# Designing an antibody Fv against a ribonuclease P protein

The target is the ribonuclease P protein component from a Rhodospirillaceae bacterium.

Target sequence: MPQTALISVLKKRSEFTAVSAVRKRFVTPGFIMQIAPRDPSLTPPIAYGLTTSKKMVSNLAVDRNRARRRLRALVQEYLPALGAPHTNYVFLARKEILSLPHATLRQDLEKAIQRLKL

Starting Fv, numbered sequentially along each chain: VH: EVQLVESGGGLVQPGGSLRLSCAASGFTFSDKEMNWVRQAPGKGLEWVGFIRSKDLGYTTEYSTSVKGRFTISRDNSKNTLYLQMNSLRAEDTAVYYCARFPSNDDDDFWGQGTLVTVSS VL: DIQMTQSPSSLSASVGDRVTITCRASSSIQGIHWYQQKPGKAPKLLIYDVFFLDSGVPSRFSGSGSGTDYTLTISSLQPEDFATYYCQQDFNIPDTFGQGTKLEIK

Predicted structure:
């Protein structure tokens, strides 16, 4: 399964900081989506990163791990088809992701991608 | 425990200069964008400018009202933020706050403020 | 530059009242923050990114809005809510605050 051929994963702290510094974000109840330009020479043309924090999700690691799994599943399923080329995405989990229906999260992701442009 | 403590405020004549300091503790200072915000007596908040984190090369941005006259810098070895104010005008009279604005990882934190009075 | 205009500039209300403060951006933005400032004190975050109550903020505070129009609501006003309230946008540099709304308790 060549999932790495469709999207890549951001790894370095500096990559996350660079995305945040662009100041382009869309807020939903379950997550916040940030975007930044991705170097057009990079393949695949779309990359994402995920953040879970004690502040935004929970002091409990089990809750943060569950939030991360739900957010990853959402992003991996829909971002390859919906994401804009040459774009880095960062998704920040909110505690509400633990209880929101998947259909709601999907609708919010589709809205975020449609509404937030570079 | 996060702390931000401003100092260096005082009375200065128009055209004069003053440097404010903000001592930071309780967080990794070089990793954070730091802001100056001012408030003239009886007035609202006005953003003065910021200095970016280490990952973004410590670059600065300023409001149009102070650009060219004020300079923000930081000394990460001393965990200290600075505001150099030159060519001061009466309208620069305000309480000056240093602040770390809210982010995904951090709550906001503001110092107590330091008063700058520009008067003949 | 994005101008943030709050209304009303001031209001008086009674304990128990529902209070609404609005903030309008001069062009569309993706969200705002709300701060409370009591006399002689630094501002303190109430609501971040439109909806999200800061830690320790009572549930009588809520936020809503999108685009150019945003609202802070206090559902049942308490005596400790006497303060000045500011909205802030940090999407466009320079960062900008609304001019403030002074809330007085009758």

Every structure and outcome here comes from computation, and none from a laboratory measurement.

## Design 1

Problem: In the starting Fv, the first baseline, VH S53 in CDR-H2 only grazes target T17. Can VH S53N be regarded as beneficial for engaging the target?

Solution: No, it is predicted to be highly detrimental. No reliable bound arrangement emerges, and the serine's faint contact does not explain so large a loss.

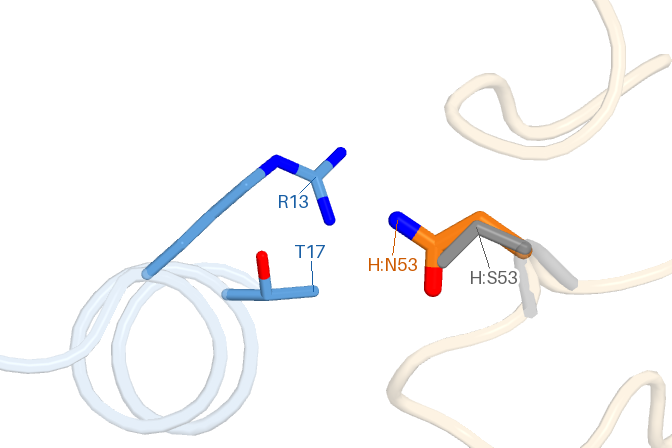
VH S53N laid onto the baseline pose near target R13 and T17, with the old side chain gray, the new one orange and target residues blue. Here and below, any dashes link polar atoms that lie close in one sampled model; a bond that most other predictions lack is treated as absent in the text.

## Design 2

Problem: VH L56 in CDR-H2 rests against target helix residues T17 and A21. Does VH L56V leave predicted binding intact?

Solution: Yes, essentially untouched, and the baseline stays. The shorter valine keeps target T17 but loses A21, while VH D31 gains a backbone hydrogen bond to target R13. The lost contact seems dispensable or compensated.

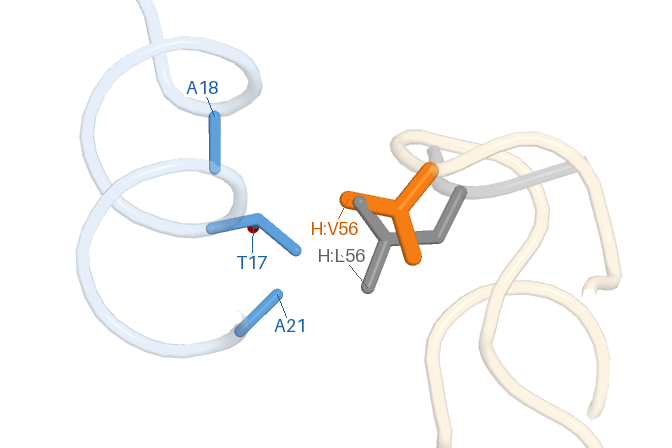
VH L56V beside target T17, A18 and A21.

## Design 3

Problem: VH S53 grazes target T17. In CDR-H3, VH D105 brushes target S53 and K55, and VH D107 forms a salt bridge with that lysine. Evaluate VH S53L/D105N/D107S: better binder, worse binder, or equivalent?

Solution: A much worse predicted binder, with no dependable pose. Removing two negative charges near target K55 may contribute, but the three changes cannot be judged separately.

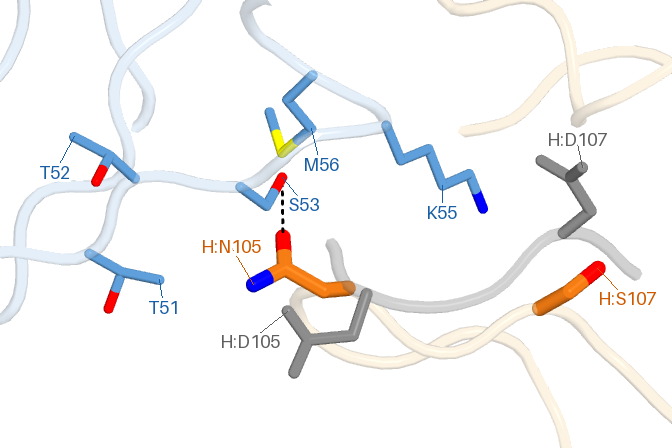
VH D105N/D107S near target S53, K55 and M56.

## Design 4

Problem: VH D31 in CDR-H1 lies against target R13 and pairs with its charge. How would VH D31Y change the interaction?

Solution: The prediction shows little change, so the aspartate stays. Tyrosine still contacts target R13 without the salt bridge, and VL Q30 stops packing against target R25. An aromatic ring against arginine may make up for the charge pair.

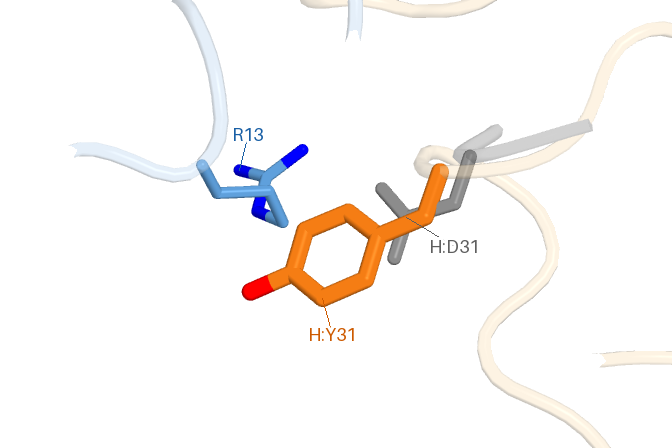
VH D31Y beside target R13.

## Design 5

Problem: VH D55 in CDR-H2 forms a salt bridge with target R13, touches S14 and hydrogen-bonds to T17. VH D107 pairs with target K55, and VL D95 in CDR-L3 with target R23. True or false: VH D55G/D107S with VL D95Q strengthens binding.

Solution: False; predicted binding gets far weaker, and the Fv's placement becomes uncertain. Stripping acidic partners from three basic target residues is a plausible cause, though each one's share is unknown.

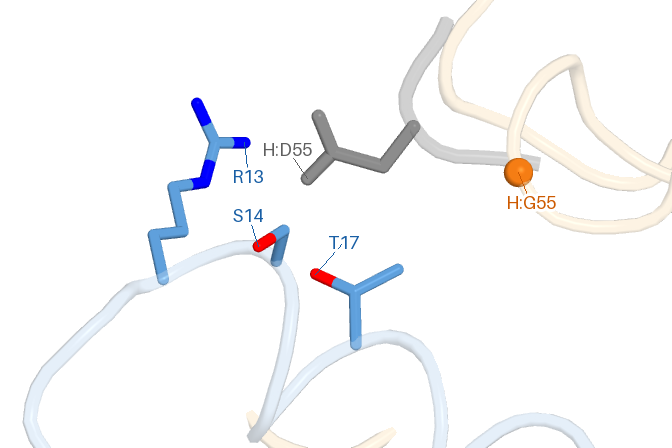
VH D55G near target R13, S14 and T17.

## Design 6

Problem: VL D90 in CDR-L3 makes a backbone hydrogen bond to target R23 and a salt bridge with target R25. Can VL D90N be regarded as beneficial?

Solution: No, it is detrimental in the prediction. Asparagine keeps the hydrogen bond but loses the salt bridge. Because the two side chains are similar in size, the negative charge is probably what matters.

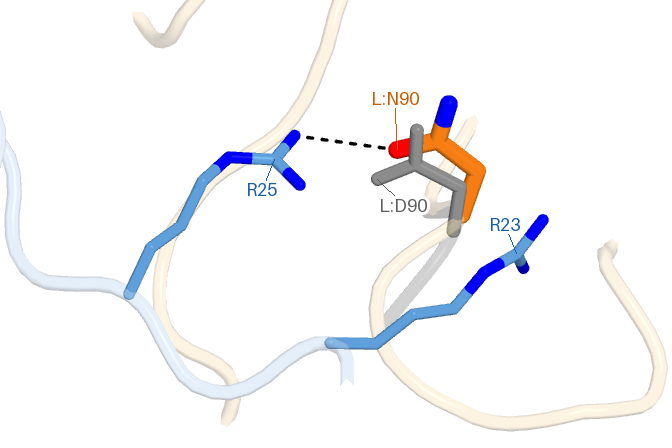
VL D90N with target R23 and R25.

## Design 7

Problem: VL F91 in CDR-L3 leans on R25, in a target strand. Does VL F91L leave binding intact?

Solution: No, it severely impairs predicted binding, leaving no trustworthy model of the complex. Leucine is also hydrophobic, so this position may need the broad, flat shape of the ring.

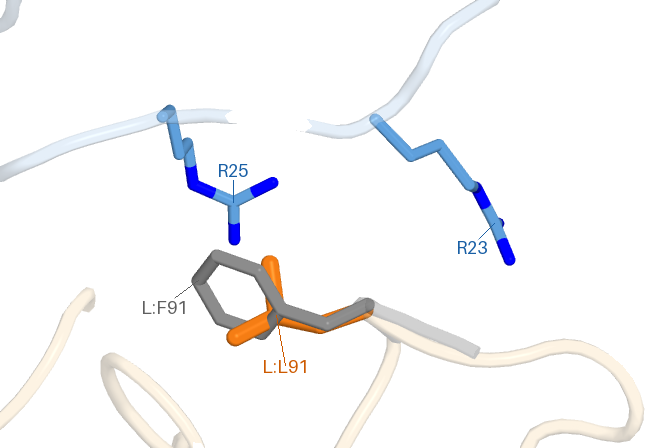
VL F91L near target R23 and R25.

## Design 8

Problem: VH E33 in CDR-H1 pairs with target R23, and VL D90 with target R25. VH N104 in CDR-H3 contacts target M56 and L92 and makes a backbone hydrogen bond to target S53. Evaluate VH E33W/N104D with VL D90S: better, worse, or equivalent?

Solution: A far worse predicted binder, with no settled pose. The design removes two salt-bridging acids and puts a charge beside hydrophobic residues, any of which could contribute.

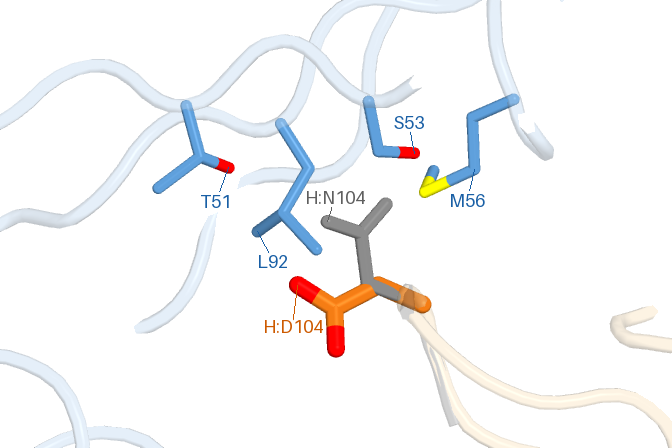
VH N104D among target T51, S53, M56 and L92.

## Design 9

Problem: VH L56 contacts target T17 and A21, VH N104 meets target S53, M56 and L92, and VH D107 pairs with target K55. How would VH L56Y/N104Y/D107E change the interaction?

Solution: It would be expected to weaken it greatly. All three side chains grow, but without a credible pose there are no contacts to show which is responsible.

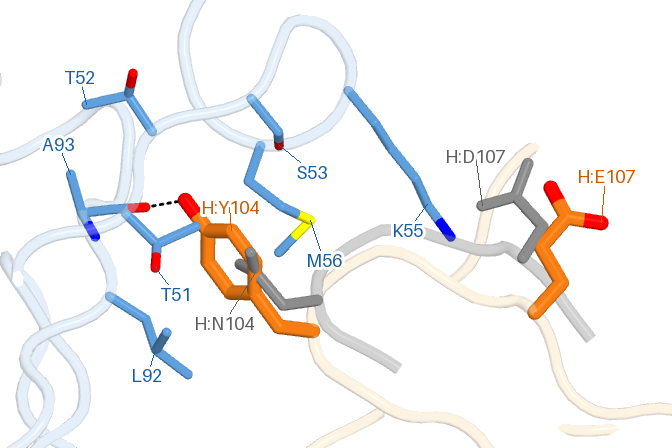
VH N104Y/D107E near target S53, K55, M56 and L92.

## Design 10

Problem: The baseline is still the starting Fv, where VH S53 just reaches target T17. True or false: VH S53Y strengthens binding.

Solution: False; computed binding gets much weaker, and the Fv cannot be placed reliably. As with asparagine, the contacts offer no explanation. The position may influence the shape of CDR-H2 in ways that depend on its surroundings.

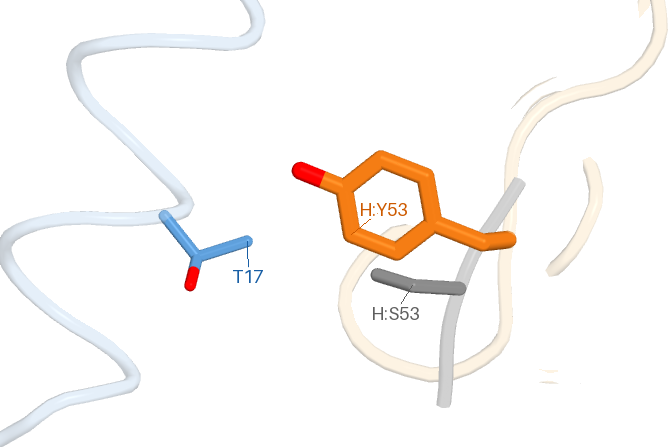
VH S53Y beside target T17.

## Design 11

Problem: VH N104 sits against target M56 and L92, with a backbone hydrogen bond to target S53. Can VH N104Y alone be regarded as beneficial?

Solution: Yes, it is predicted to be beneficial, and it enters the baseline. Tyrosine loses the hydrogen bond but reaches target I32 as well as M56 and L92. VL F52 gains contact with target I32 and M56, while VL Q30, Y48 and D49 lose packing against target R25, M56 and V27, respectively.

The ring probably covers this hydrophobic patch better than a small amide does. The loss in design 9 therefore seems to arise from its other changes or from the combination.

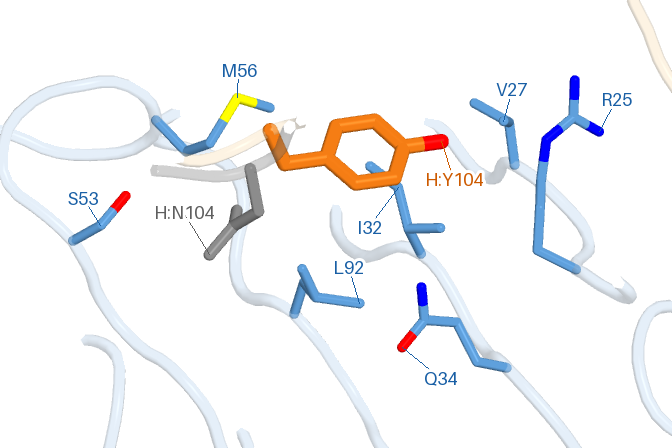
VH N104Y among target I32, S53, M56 and L92.

## Design 12

Problem: VH P102 in CDR-H3 has no lasting target contact, VL Q30 in CDR-L1 hydrogen-bonds to the backbone of target R25, and VL F51 in CDR-L2 skims target V27. Does VH P102F with VL Q30E/F51L leave binding intact?

Solution: Yes, and it improves predicted binding, so all three changes join the baseline. VH F102 lies against target K55 and VL E30 against target F26, while VL L51 makes no persistent contact. VL D49 regains target V27, and VL F52 loses target I32 and M56. The new packing and the added negative charge near a basic surface may both help, but no change is isolated.

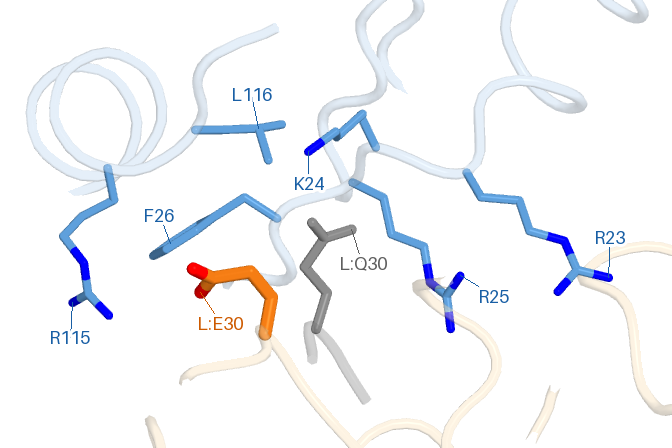
VL Q30E near target R25, F26, R115 and L116.

## Design 13

Problem: VL E30 contacts target F26, VL F52 in CDR-L2 covers target V27 and R94, and VL I93 in CDR-L3 rests on target R23. Evaluate VL E30Y/F52E/I93D: better, worse, or equivalent?

Solution: A worse predicted binder, so it is dropped. VL Y30 contacts target F26 and L116 and hydrogen-bonds to the backbone of target R115. VL E52 and D93 form salt bridges with target R94 and R23, respectively, but VL E52 also lies close to target E96. That repulsion, or the lost hydrophobic packing, may outweigh the new bonds.

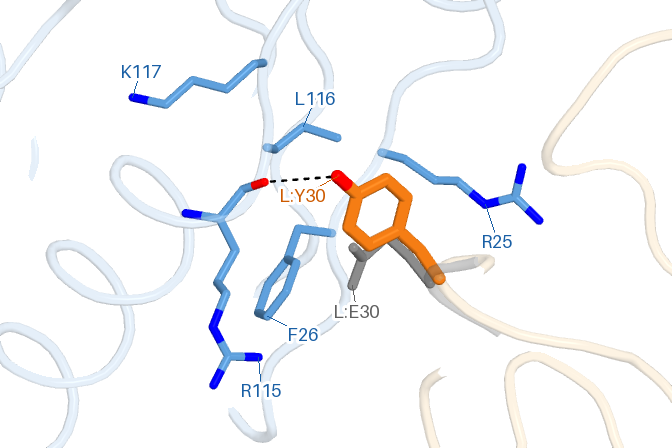
VL E30Y near target F26, R115 and L116.

## Design 14

Problem: VH E33 pairs with target R23, VH S53 grazes target T17, and VL F52 covers target V27 and R94. How would VH E33D/S53Q with VL F52D change the interaction?

Solution: It likely wouldn't change it, according to the prediction, and the baseline stands. The shorter VH D33 loses its partner, VH Q53 settles against target T17, and VL D52 forms a salt bridge with target R94. VH Y104 gains a backbone hydrogen bond to target S53, while VH D55 loses its hydrogen bond to target T17. Gains and losses may cancel. Since glutamine is tolerated here, size alone seems not to explain the earlier losses at VH position 53.

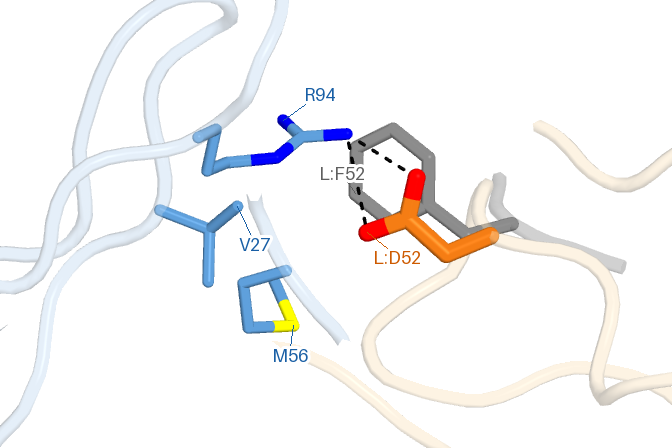
VL F52D with target V27, M56 and R94.

## Design 15

Problem: VL G31 in CDR-L1 and VL D54 in CDR-L2 make no consistent target contact, while VL F52 lies on target V27 and R94. True or false: VL G31T/F52V/D54E strengthens binding.

Solution: True, predicted binding improves, and this becomes the baseline. VL T31 meets target R25, VL E54 forms a salt bridge with target K55, and VL V52 only brushes target V27, M56 and R94. Elsewhere, VH Y104 gains a backbone hydrogen bond to target S53, VL E30 reaches target L116, VL Y48 reaches target K55, and VL F91 leaves target R25. Glutamate's longer reach and threonine's added surface are plausible contributors, though the gain belongs to the set.

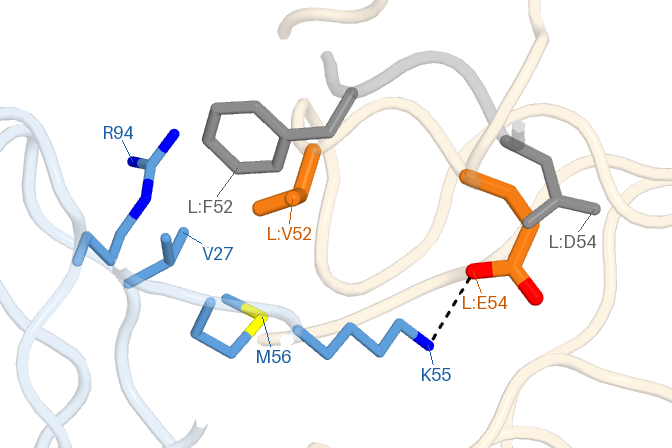
VL F52V/D54E near target V27, K55, M56 and R94.

## Design 16

Problem: VL I93 rests against R23, in a target loop. Can VL I93L be regarded as beneficial?

Solution: No, it is inconsequential in the prediction, and isoleucine stays. Leucine makes only glancing contact with target R23, which suggests that close packing here contributes little.

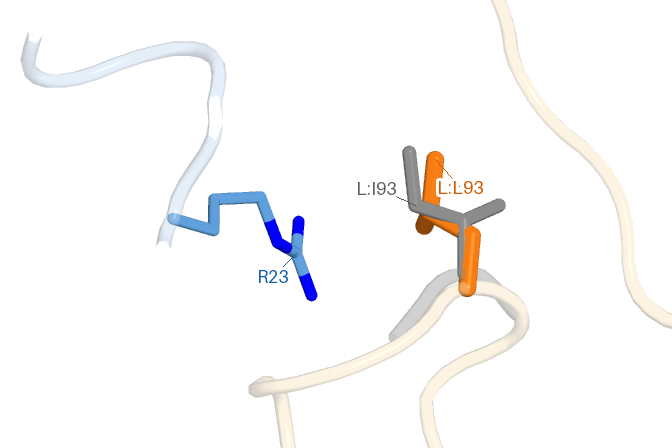
VL I93L beside target R23.

## Design 17

Problem: VL D90 still has its backbone hydrogen bond to target R23 and its salt bridge with target R25. Does VL D90Y leave binding intact?

Solution: No, it impairs predicted binding and is not kept. Tyrosine lies against target R23 and hydrogen-bonds to it, but the salt bridge is gone. As with asparagine, losing the charge opposite target R25 is the likely cost.

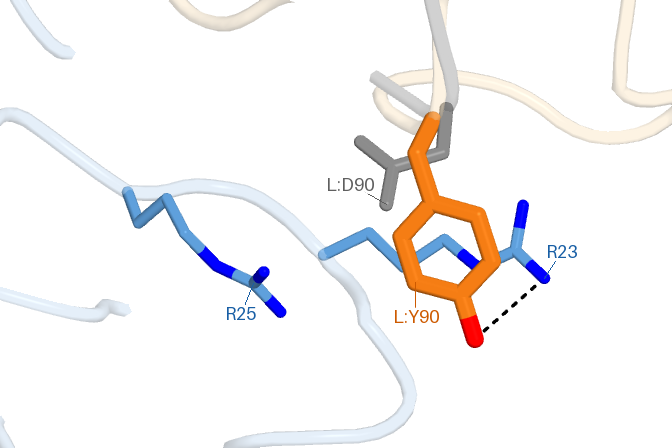
VL D90Y with target R23 and R25.

## What the target wants from a binder

Design 15 is the best overall, with a confidently modelled interface and far better predicted binding than the start. It carries VH P102F/N104Y and VL Q30E/G31T/F51L/F52V/D54E.

Final sequence: VH: EVQLVESGGGLVQPGGSLRLSCAASGFTFSDKEMNWVRQAPGKGLEWVGFIRSKDLGYTTEYSTSVKGRFTISRDNSKNTLYLQMNSLRAEDTAVYYCARFFSYDDDDFWGQGTLVTVSS VL: DIQMTQSPSSLSASVGDRVTITCRASSSIETIHWYQQKPGKAPKLLIYDVLVLESGVPSRFSGSGSGTDYTLTISSLQPEDFATYYCQQDFNIPDTFGQGTKLEIK

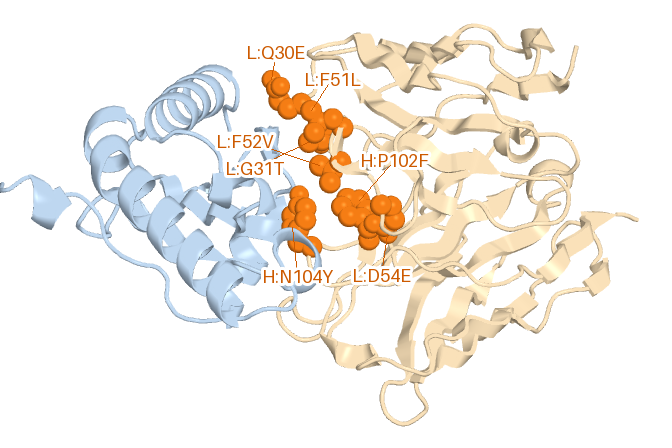
The whole final complex, with the target pale blue, the binder pale orange and side chains that differ from the start as orange spheres.

The predictions favor acidic side chains facing the target's arginines and lysines. The clearest case is VL D90 opposite target R25, which also pairs with VL D49. In the final model, VH D31 and D55 pair with target R13, VH D107 and VL E54 with target K55, VL D95 with target R23, and VL E30 with target R115. Most of these pairs are not tested singly, and VH D31 can give way to tyrosine.

They also favor two aromatic residues: tyrosine at VH position 104, over target I32, M56 and L92, and phenylalanine at VL position 91, which ends up against target K24 and L116. VH F102 and VL E30, T31, L51, V52 and E54 are supported only as members of groups. VH L56 and VL I93 each tolerate a similar aliphatic residue.

The predictions disfavor neutralizing VL D90, replacing VL F91 with leucine, putting asparagine or tyrosine at VH position 53, and removing several interface acids at once. Extra salt bridges do not guarantee a predicted gain, particularly when the new acid displaces hydrophobic packing or approaches target E96.